The target was a bacteriocin immunity protein from Listeria, or possibly one domain of it, with this sequence: MDLSYYNTKAQLKAATPIITLLAQNLVEENTFGLKKILIAWIDEIELDQKSAISLNELILAISNYLVKNQIRLTKENAILLKKLFEPVCAPI

The site of interest was almost entirely helical. It took in Thr20, Ala23 and Gln24, then a stretch running from Phe32, Lys35 and Lys36 through the nonpolar Ile39, Ala40 and Ile42 to an acidic end, where Asp43, Glu44, Glu46 and Asp48 surrounded Leu47. Ala52 lay in a loop beyond.

The binder was a 116-residue nanobody, which began without a reliably placed pose on the target and with this sequence: QLQLVESGGGLVQAGGSMRLSCAASGSISLRELGWHRQAPGKQRELVAAIGIDGTNYDDSVKGRFTISRDNTKNTVYLQMNSLKVEDTAVYYCARLDFRRNEWLYWGQGTQVTVSS

Predicted complex (target, then binder):
């Protein structure tokens, strides 16, 4: 088992539940484009485990969407997004 | 891989009703799925779609067809009422790829034949 493959799988395992919950919580019409981005990422990972898109690329896409569309997340969704930046660094 | 399997097609008399099912091998929650049909000698056309934005219908089936889904069974349905001979076609279930905004995942289809 390639150690780099194992680390990537652990990152996906930690991030996917957070992304899924965030996508479910985006209920306002001006966030539906972001919801589609999140679902596309989950699909890419779940349907093709060799996906080229990385968690870092997803985080950048989320950030750019929020800025470009002047979207303010609810407090709950901002907390979920913040957890996304942190969960892959579990051990120090 | 994602698999979509249609069922419920067959022969029905005009004016009759039929319900198609599309079982997905993975979660359909938050995804957009649709029913398309292809009549002999015609191009495939979207009949109905269901997604996060609600439902959408081709004008030729509005009021007669209803798309619905059961996320717990990963299944999408097409209830077809007041069937007409011109509804005769192979009906395909498909799932939208949001990144490409294209119907990229298809079932093998189920034949619906409406006899006069």
């Amino acid at each position: 088992m390639d150690l780099s493959y194992y680390n990537t799988k652990a990152q996906l395992k930690a991030a996917t539940p957070i992304i899924t919950l965030l996508a479910q919580n985006l209920v306002e019409e001006n966030t539906f484009g972001l919801k589609k981005i999140l679902i596309a990422w989950i699909d890419e990972i779940e349907l093709d485990q060799k996906s080229a898109i990385s968690l870092n690329e997803l985080i950048l896409a989320i950030s750019n969407y929020l800025v470009k569309n002047q979207i303010r997340l609810t407090k709950e969704n901002a907390i979920l997004l913040k957890k996304l930046f942190e969960p892959v660094c579990a051990p120090i | 891989q994602l698999q979509l399997v249609e069922s419920g097609g067959g022969l029905v008399q005009a004016g009759g009703s039929m319900r198609l099912s599309c079982a997905a091998s993975g979660s359909i929650s938050l995804r957009e799925l649709g029913w398309h049909r292809q009549a002999p000698g015609k191009q495939r056309e979207l009949v109905a779609a269901i997604g996060i934005d609600g439902t959408n219908y081709d004008d030729s089936v509005k009021g007669r067809f209803t798309i619905s889904r059961d996320n717990t069974k990963n299944t999408v349905y097409l209830q077809m009422n007041s069937l007409k001979v011109e509804d005769t076609a192979v009906y395909y279930c498909a799932r939208l790829d949001f990144r490409r905004n294209e119907w990229l995942y298809w079932g093998q289809g189920t034949q619906v034949t409406v006899s006069s």

Residues are numbered sequentially along each chain, not by an antibody scheme. Every structure and outcome here was computed, and none was measured in an experiment. Each round edited the best design so far, the working design, and was judged against it.

Round 1 paired R31Y in CDR1 with F98L in CDR3, and the variant was predicted to bind more weakly. It traded a positive charge for a ring in one loop and a ring for a branched side chain in the other. Neither version had a trustworthy pose, so contacts could not explain the drop.

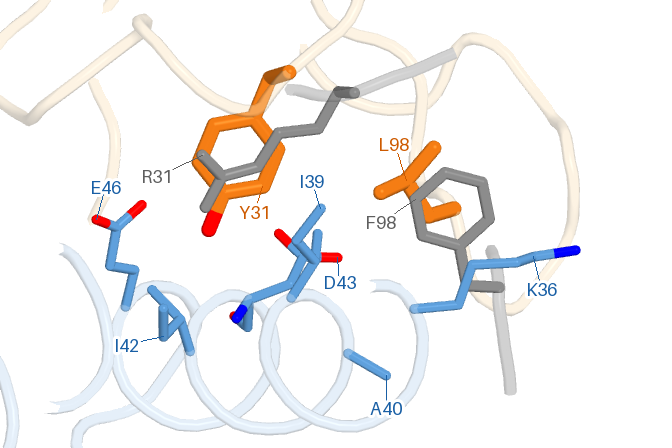
R31Y and F98L beside target Lys36, Ile39, Asp43 and Glu46, with old side chains gray, new ones orange and target residues blue. These views use one predicted model apiece and draw its polar contacts as dashes; only those that persist from model to model count as bonds in the text.

In round 2, R31N and F98Y together gave a design predicted to bind more weakly. The binder's Arg31 became a short, neutral amide and its Phe98 gained a hydroxyl, but the placement stayed uncertain, and this round alone could not separate the edits.

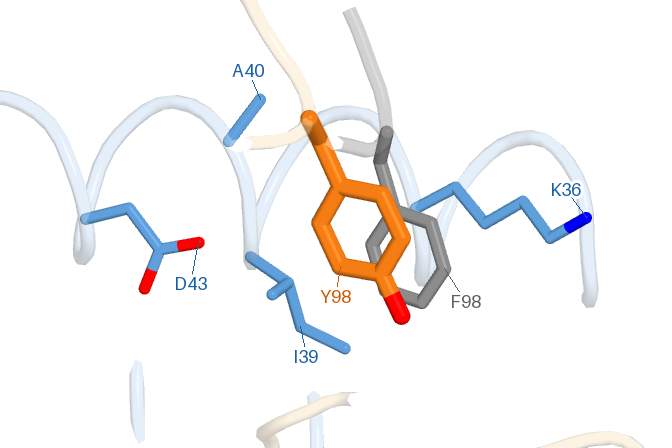
F98Y near target Lys36, Ile39, Ala40 and Asp43.

With I52T in CDR2 and R95F in CDR3, the round 3 nanobody was also predicted to bind more weakly. One edit made a hydrophobic side chain smaller and more polar, and the other removed a positive charge. There were no dependable contacts to interpret.

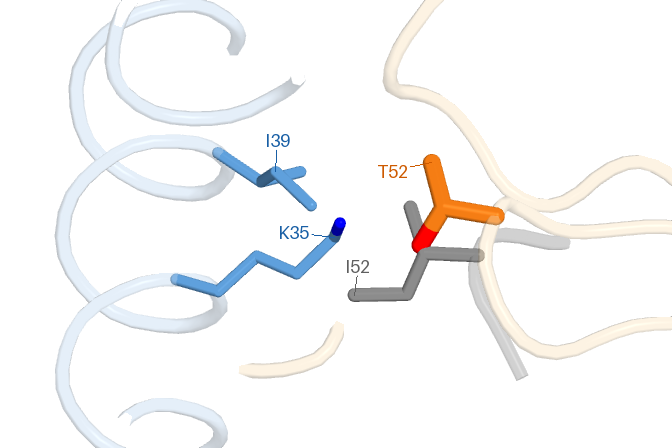
I52T near target Lys35 and Ile39, with the old binder laid onto the new pose.

Round 4 introduced R31L, E32L and I52L, and predicted binding was weaker. Stripping the charges from neighboring CDR1 positions made the loop greasier, but the added leucines did not settle the nanobody on any one site.

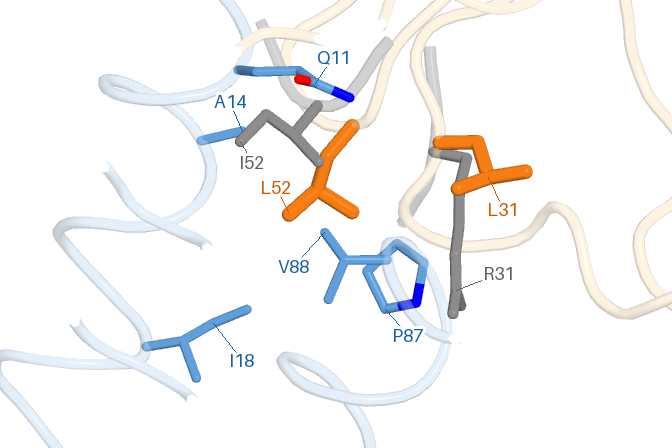
I52L and R31L with target Gln11, Ala14, Ile18, Pro87 and Val88, the old binder laid onto the new pose.

The round 5 edits, L30R and F98I, produced a variant predicted to bind more weakly. A charge replaced a hydrophobic side chain in CDR1, and CDR3 lost an aromatic ring. The pose remained unresolved, and the starting sequence was still the working design.

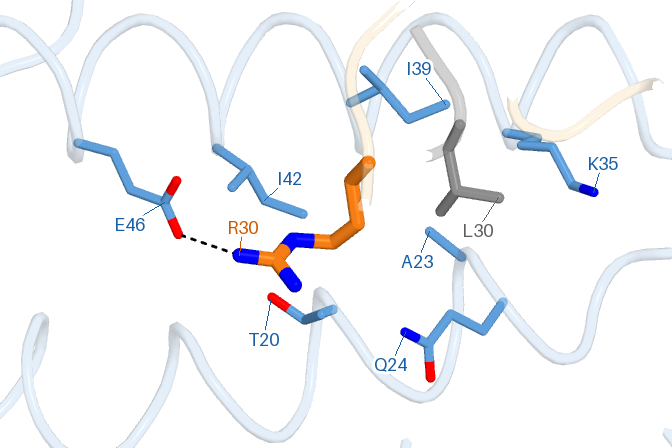
L30R among target Thr20, Ala23, Gln24 and Ile39.

Round 6 made F98Y alone, and this design was predicted to bind more tightly. A well-defined pose appeared, with the binder's Tyr98 lying against target Lys36 and Ile39. The binder's Arg31 touched target Ile39 and formed a salt bridge with Asp43, while its Arg99 paired with target Glu44. Tyrosine plausibly suited a surface where nonpolar carbon met a charged lysine tip, although no hydrogen bond from its hydroxyl explained the gain. Round 2 had differed only by R31N, which implicated that edit in the earlier loss. F98Y was carried forward.

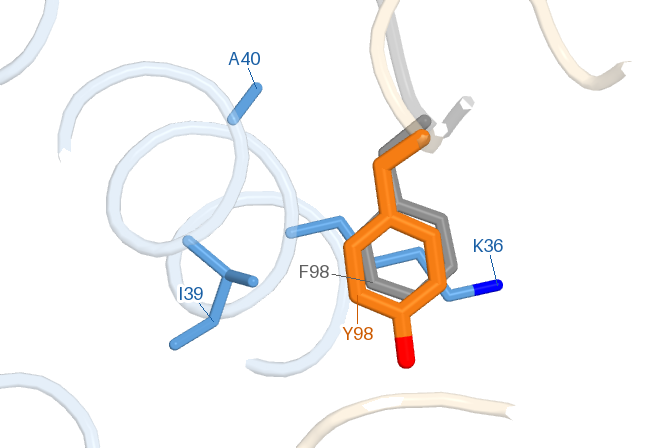
F98Y with target Lys36, Ile39 and Ala40.

Adding R31Y and L104D in round 7 gave a nanobody predicted to bind far more weakly. Tyrosine could not reproduce the salt bridge from the binder's Arg31 to target Asp43, and the pose became uncertain. The binder's Leu104 had made no lasting contact, but an aspartate there added negative charge to a loop facing an acidic surface. Either edit could have contributed.

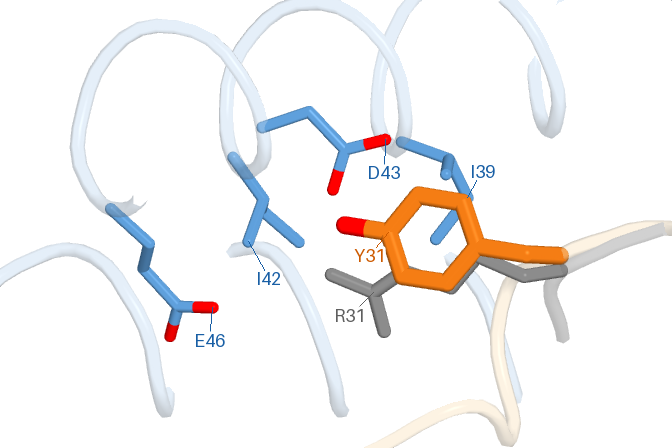
R31Y near target Ile39, Ile42, Asp43 and Glu46, with the variant laid onto the earlier design's pose.

Round 8 combined S29I, E32L and D97N, and the result was predicted to bind more weakly. None of the replaced residues had touched the target consistently. Now the binder's Ile29 met target Gln24 and its Asn97 met target Asp43 and Leu47, while its Leu32 stayed unengaged. Elsewhere in the binder, Arg95 gained a salt bridge to target Glu46, Tyr98 a backbone hydrogen bond to target Asp43, and Leu104 a contact with target Leu47, though Arg31 left target Ile39. The interface looked richer, so the contacts did not explain the loss, and the edits were dropped.

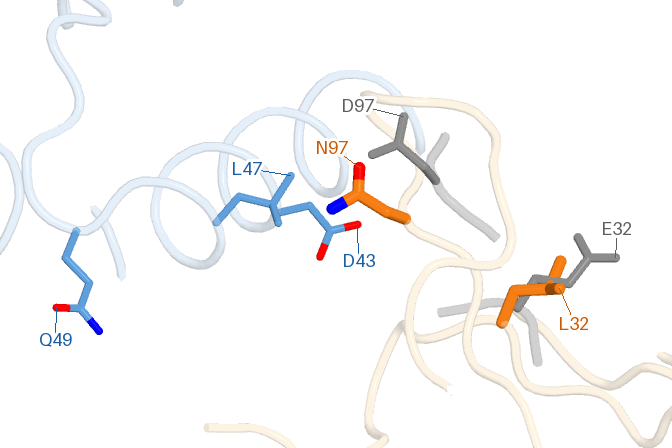
D97N and E32L with target Asp43, Leu47 and Gln49.

After R31T, Y98N and R99A in round 9, the binder was predicted to bind much more weakly. These edits removed the arginines that had paired with target Asp43 and Glu44, along with the ring that had covered target Lys36 and Ile39. No clear pose survived. The shorter, neutral replacements probably gave up both charge pairing and packing, in unknown proportions.

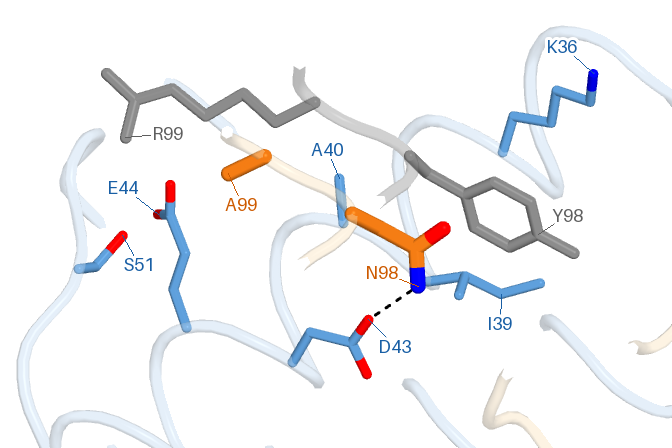
Y98N and R99A near target Lys36, Ile39, Asp43 and Glu44.

E32L was the sole edit of round 10, and predicted binding was far weaker. The binder's Glu32 had no regular partner on the target, yet with leucine there the pose was no longer reliable. Glutamate may have helped organize the nanobody's own loops, but the contacts offered no explanation. The same edit had been part of a milder loss in round 8, so its cost seemed to depend on the surrounding sequence.

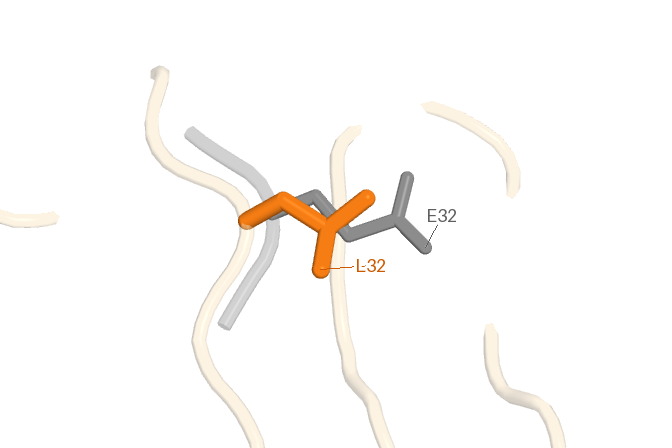
E32L, with no target residue close enough to be drawn.

Round 11 brought S29I, L96G and R99Y, and the nanobody was predicted to bind more tightly. Its Ile29 reached target Gln24, which serine had not, while position 96 made no stable contact as either leucine or glycine. Its Tyr99 stayed against target Glu44, replaced arginine's salt bridge with a hydrogen bond, and extended the packing to target Ala40.

Other binder residues shifted too. Ile52 gained contact with target Ile39 and Arg95 paired with target Glu46, whereas Arg31 lost its packing against target Ile39 and Tyr105 left target Leu47. The binder's Asp97 came close to the like-charged target Asp43. Glycine may have let CDR3 resettle, but the gain belonged to the edits as a set, and all three entered the working design.

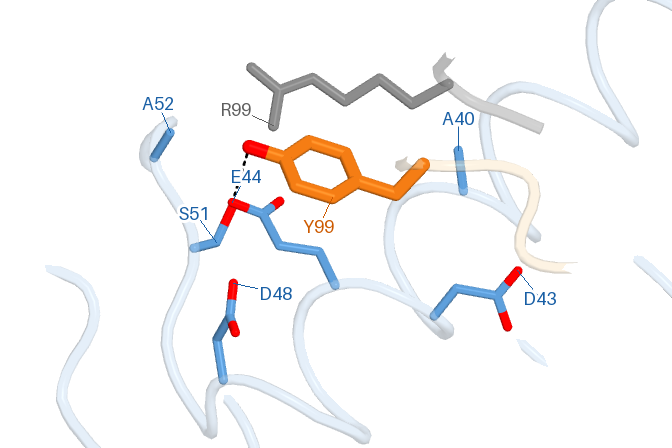
R99Y among target Ala40, Asp43, Glu44 and Asp48.

In round 12 the single edit R31N left the design predicted to bind far more weakly. The binder's Arg31 had by then been bridging to target Asp43 and Glu46, and with asparagine the nanobody had no secure placement. This isolated the arginine's importance, most likely because a short, neutral amide had neither the reach nor the charge for those carboxylates.

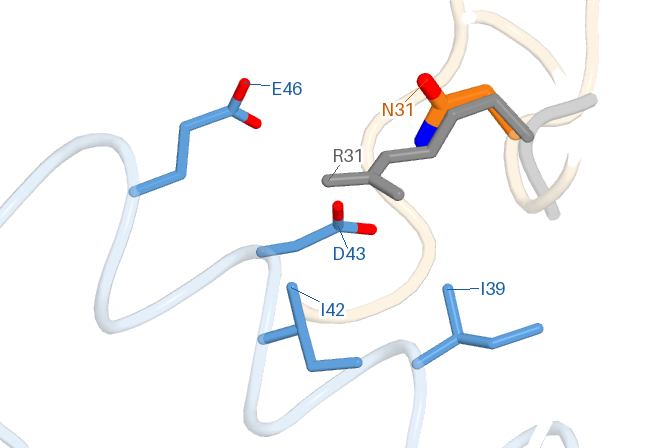
R31N near target Asp43 and Glu46, with the variant laid onto the earlier design's pose.

The round 13 variant carried R31Y, I52Q and R100K and was predicted to bind much more weakly. Besides losing Arg31, the binder put a polar amide where Ile52 had rested on target Lys35, Lys36 and Ile39. Its Arg100 had lain against target Leu47 and paired with Asp48, and lysine kept that charge without the flat guanidinium group. The pose became indeterminate. Losing Arg31 might have been enough, so little could be concluded about the other edits.

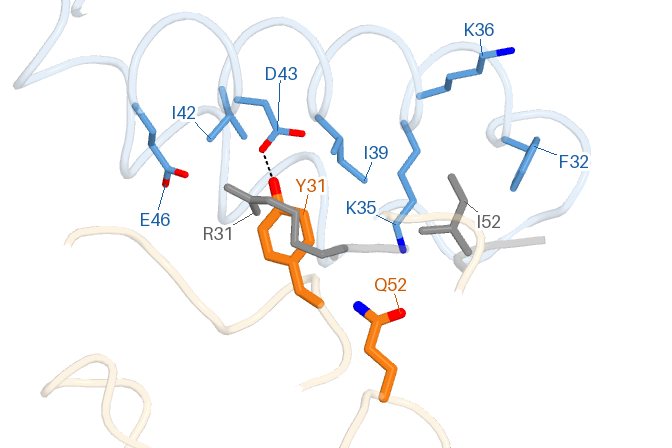
R31Y and I52Q with target Phe32, Lys35, Lys36, Ile39, Asp43 and Glu46.

I52F and Y98M, in round 14, yielded a design predicted to bind more tightly. The binder's Phe52 kept isoleucine's contacts with target Lys35, Lys36 and Ile39 and also reached target Phe32. Its Met98 did what tyrosine had been doing, fitting against target Lys36, Ile39 and Ala40 and making a backbone hydrogen bond to Asp43, so a ring was not essential there. The new aromatic contact was an attractive explanation, but flexible methionine might also have fitted better, and neither edit was tried alone. Both were kept.

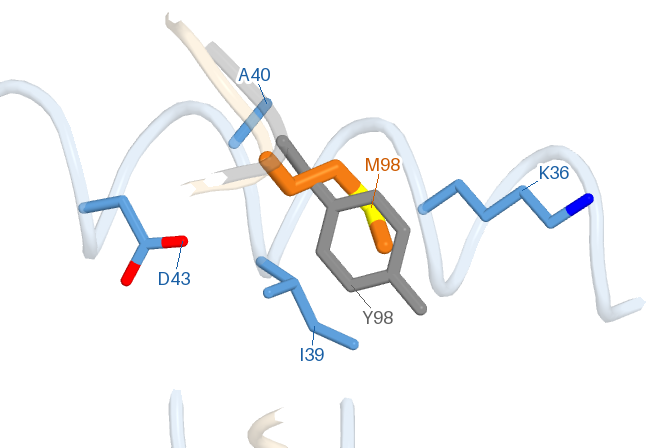
Y98M beside target Lys36, Ile39, Ala40 and Asp43.

Round 15 made the reversion Y99R, which was predicted to bind more weakly. Arginine still touched target Ala40 and Glu44, and it turned the hydrogen bond with Glu44 back into a salt bridge. Tyrosine was nonetheless preferred, perhaps because a rigid ring packed better and cost less to remove from water. The working design kept Tyr99.

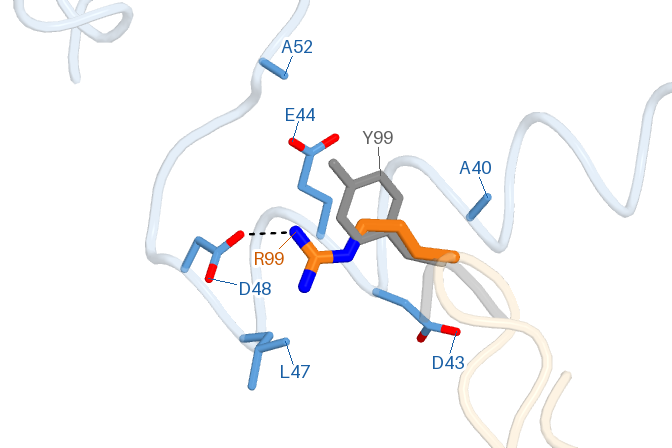
Y99R among target Ala40, Asp43, Glu44, Leu47 and Asp48.

For round 16 the edits were L30Y and R31L, and the variant was predicted to bind far more weakly. The binder's Leu30 had nestled among target Thr20, Ala23, Gln24 and Ile39, where tyrosine may have been too bulky. Leucine at binder position 31 could not pair with target Asp43 and Glu46. No convincing pose remained, and the effects of the edits could not be separated.

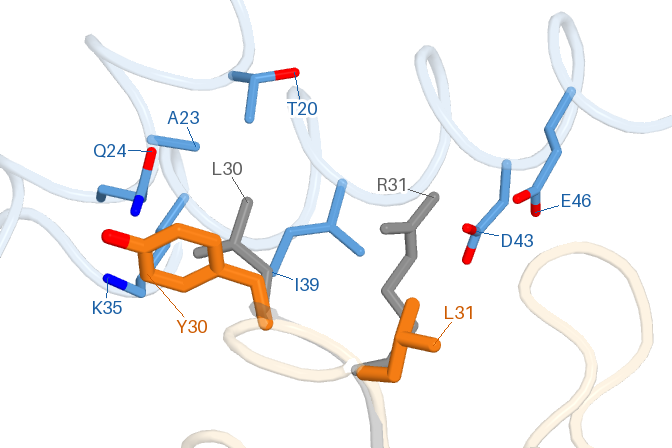
L30Y and R31L near target Thr20, Ala23, Gln24, Ile39, Asp43 and Glu46, with the variant laid onto the earlier design's pose.

The best design overall came from round 14 and was predicted to bind far more tightly than the start, with a confidently modelled interface. It carried S29I, I52F, L96G, F98M and R99Y, giving this sequence: QLQLVESGGGLVQAGGSMRLSCAASGSIILRELGWHRQAPGKQRELVAAIGFDGTNYDDSVKGRFTISRDNTKNTVYLQMNSLKVEDTAVYYCARGDMYRNEWLYWGQGTQVTVSS

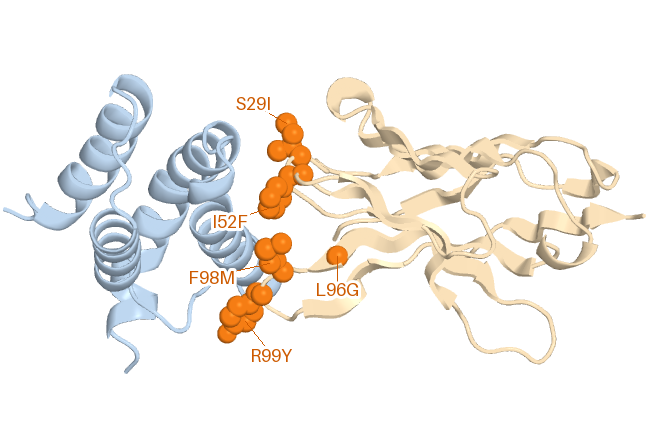
The whole final complex, with the target pale blue, the binder pale orange and side chains that differ from the start as orange spheres.

The predictions favored a binder that met the target's acidic end with arginines: Arg31 and Arg95 against target Asp43 and Glu46, and Arg100 against target Leu47 and Asp48. The evidence was strongest for binder Arg31, since every variant that replaced it fared worse. At binder position 99, however, a hydrogen-bonding tyrosine over target Ala40 and Glu44 was preferred to another positive charge.

Over the rest of the site they favored hydrophobic side chains. The binder's Leu30, Phe52 and Met98 gathered around target Ile39, its Ile29 met target Gln24, and its Phe52 joined the neighboring Asp53 against target Phe32. The clearest things to avoid were neutralizing the binder's Arg31 and putting leucine in place of its Glu32, even though that glutamate made no persistent contact. Charged or bulky residues at binder position 30 and polar ones at 52 also looked unfavorable, but they were only ever tried alongside other edits.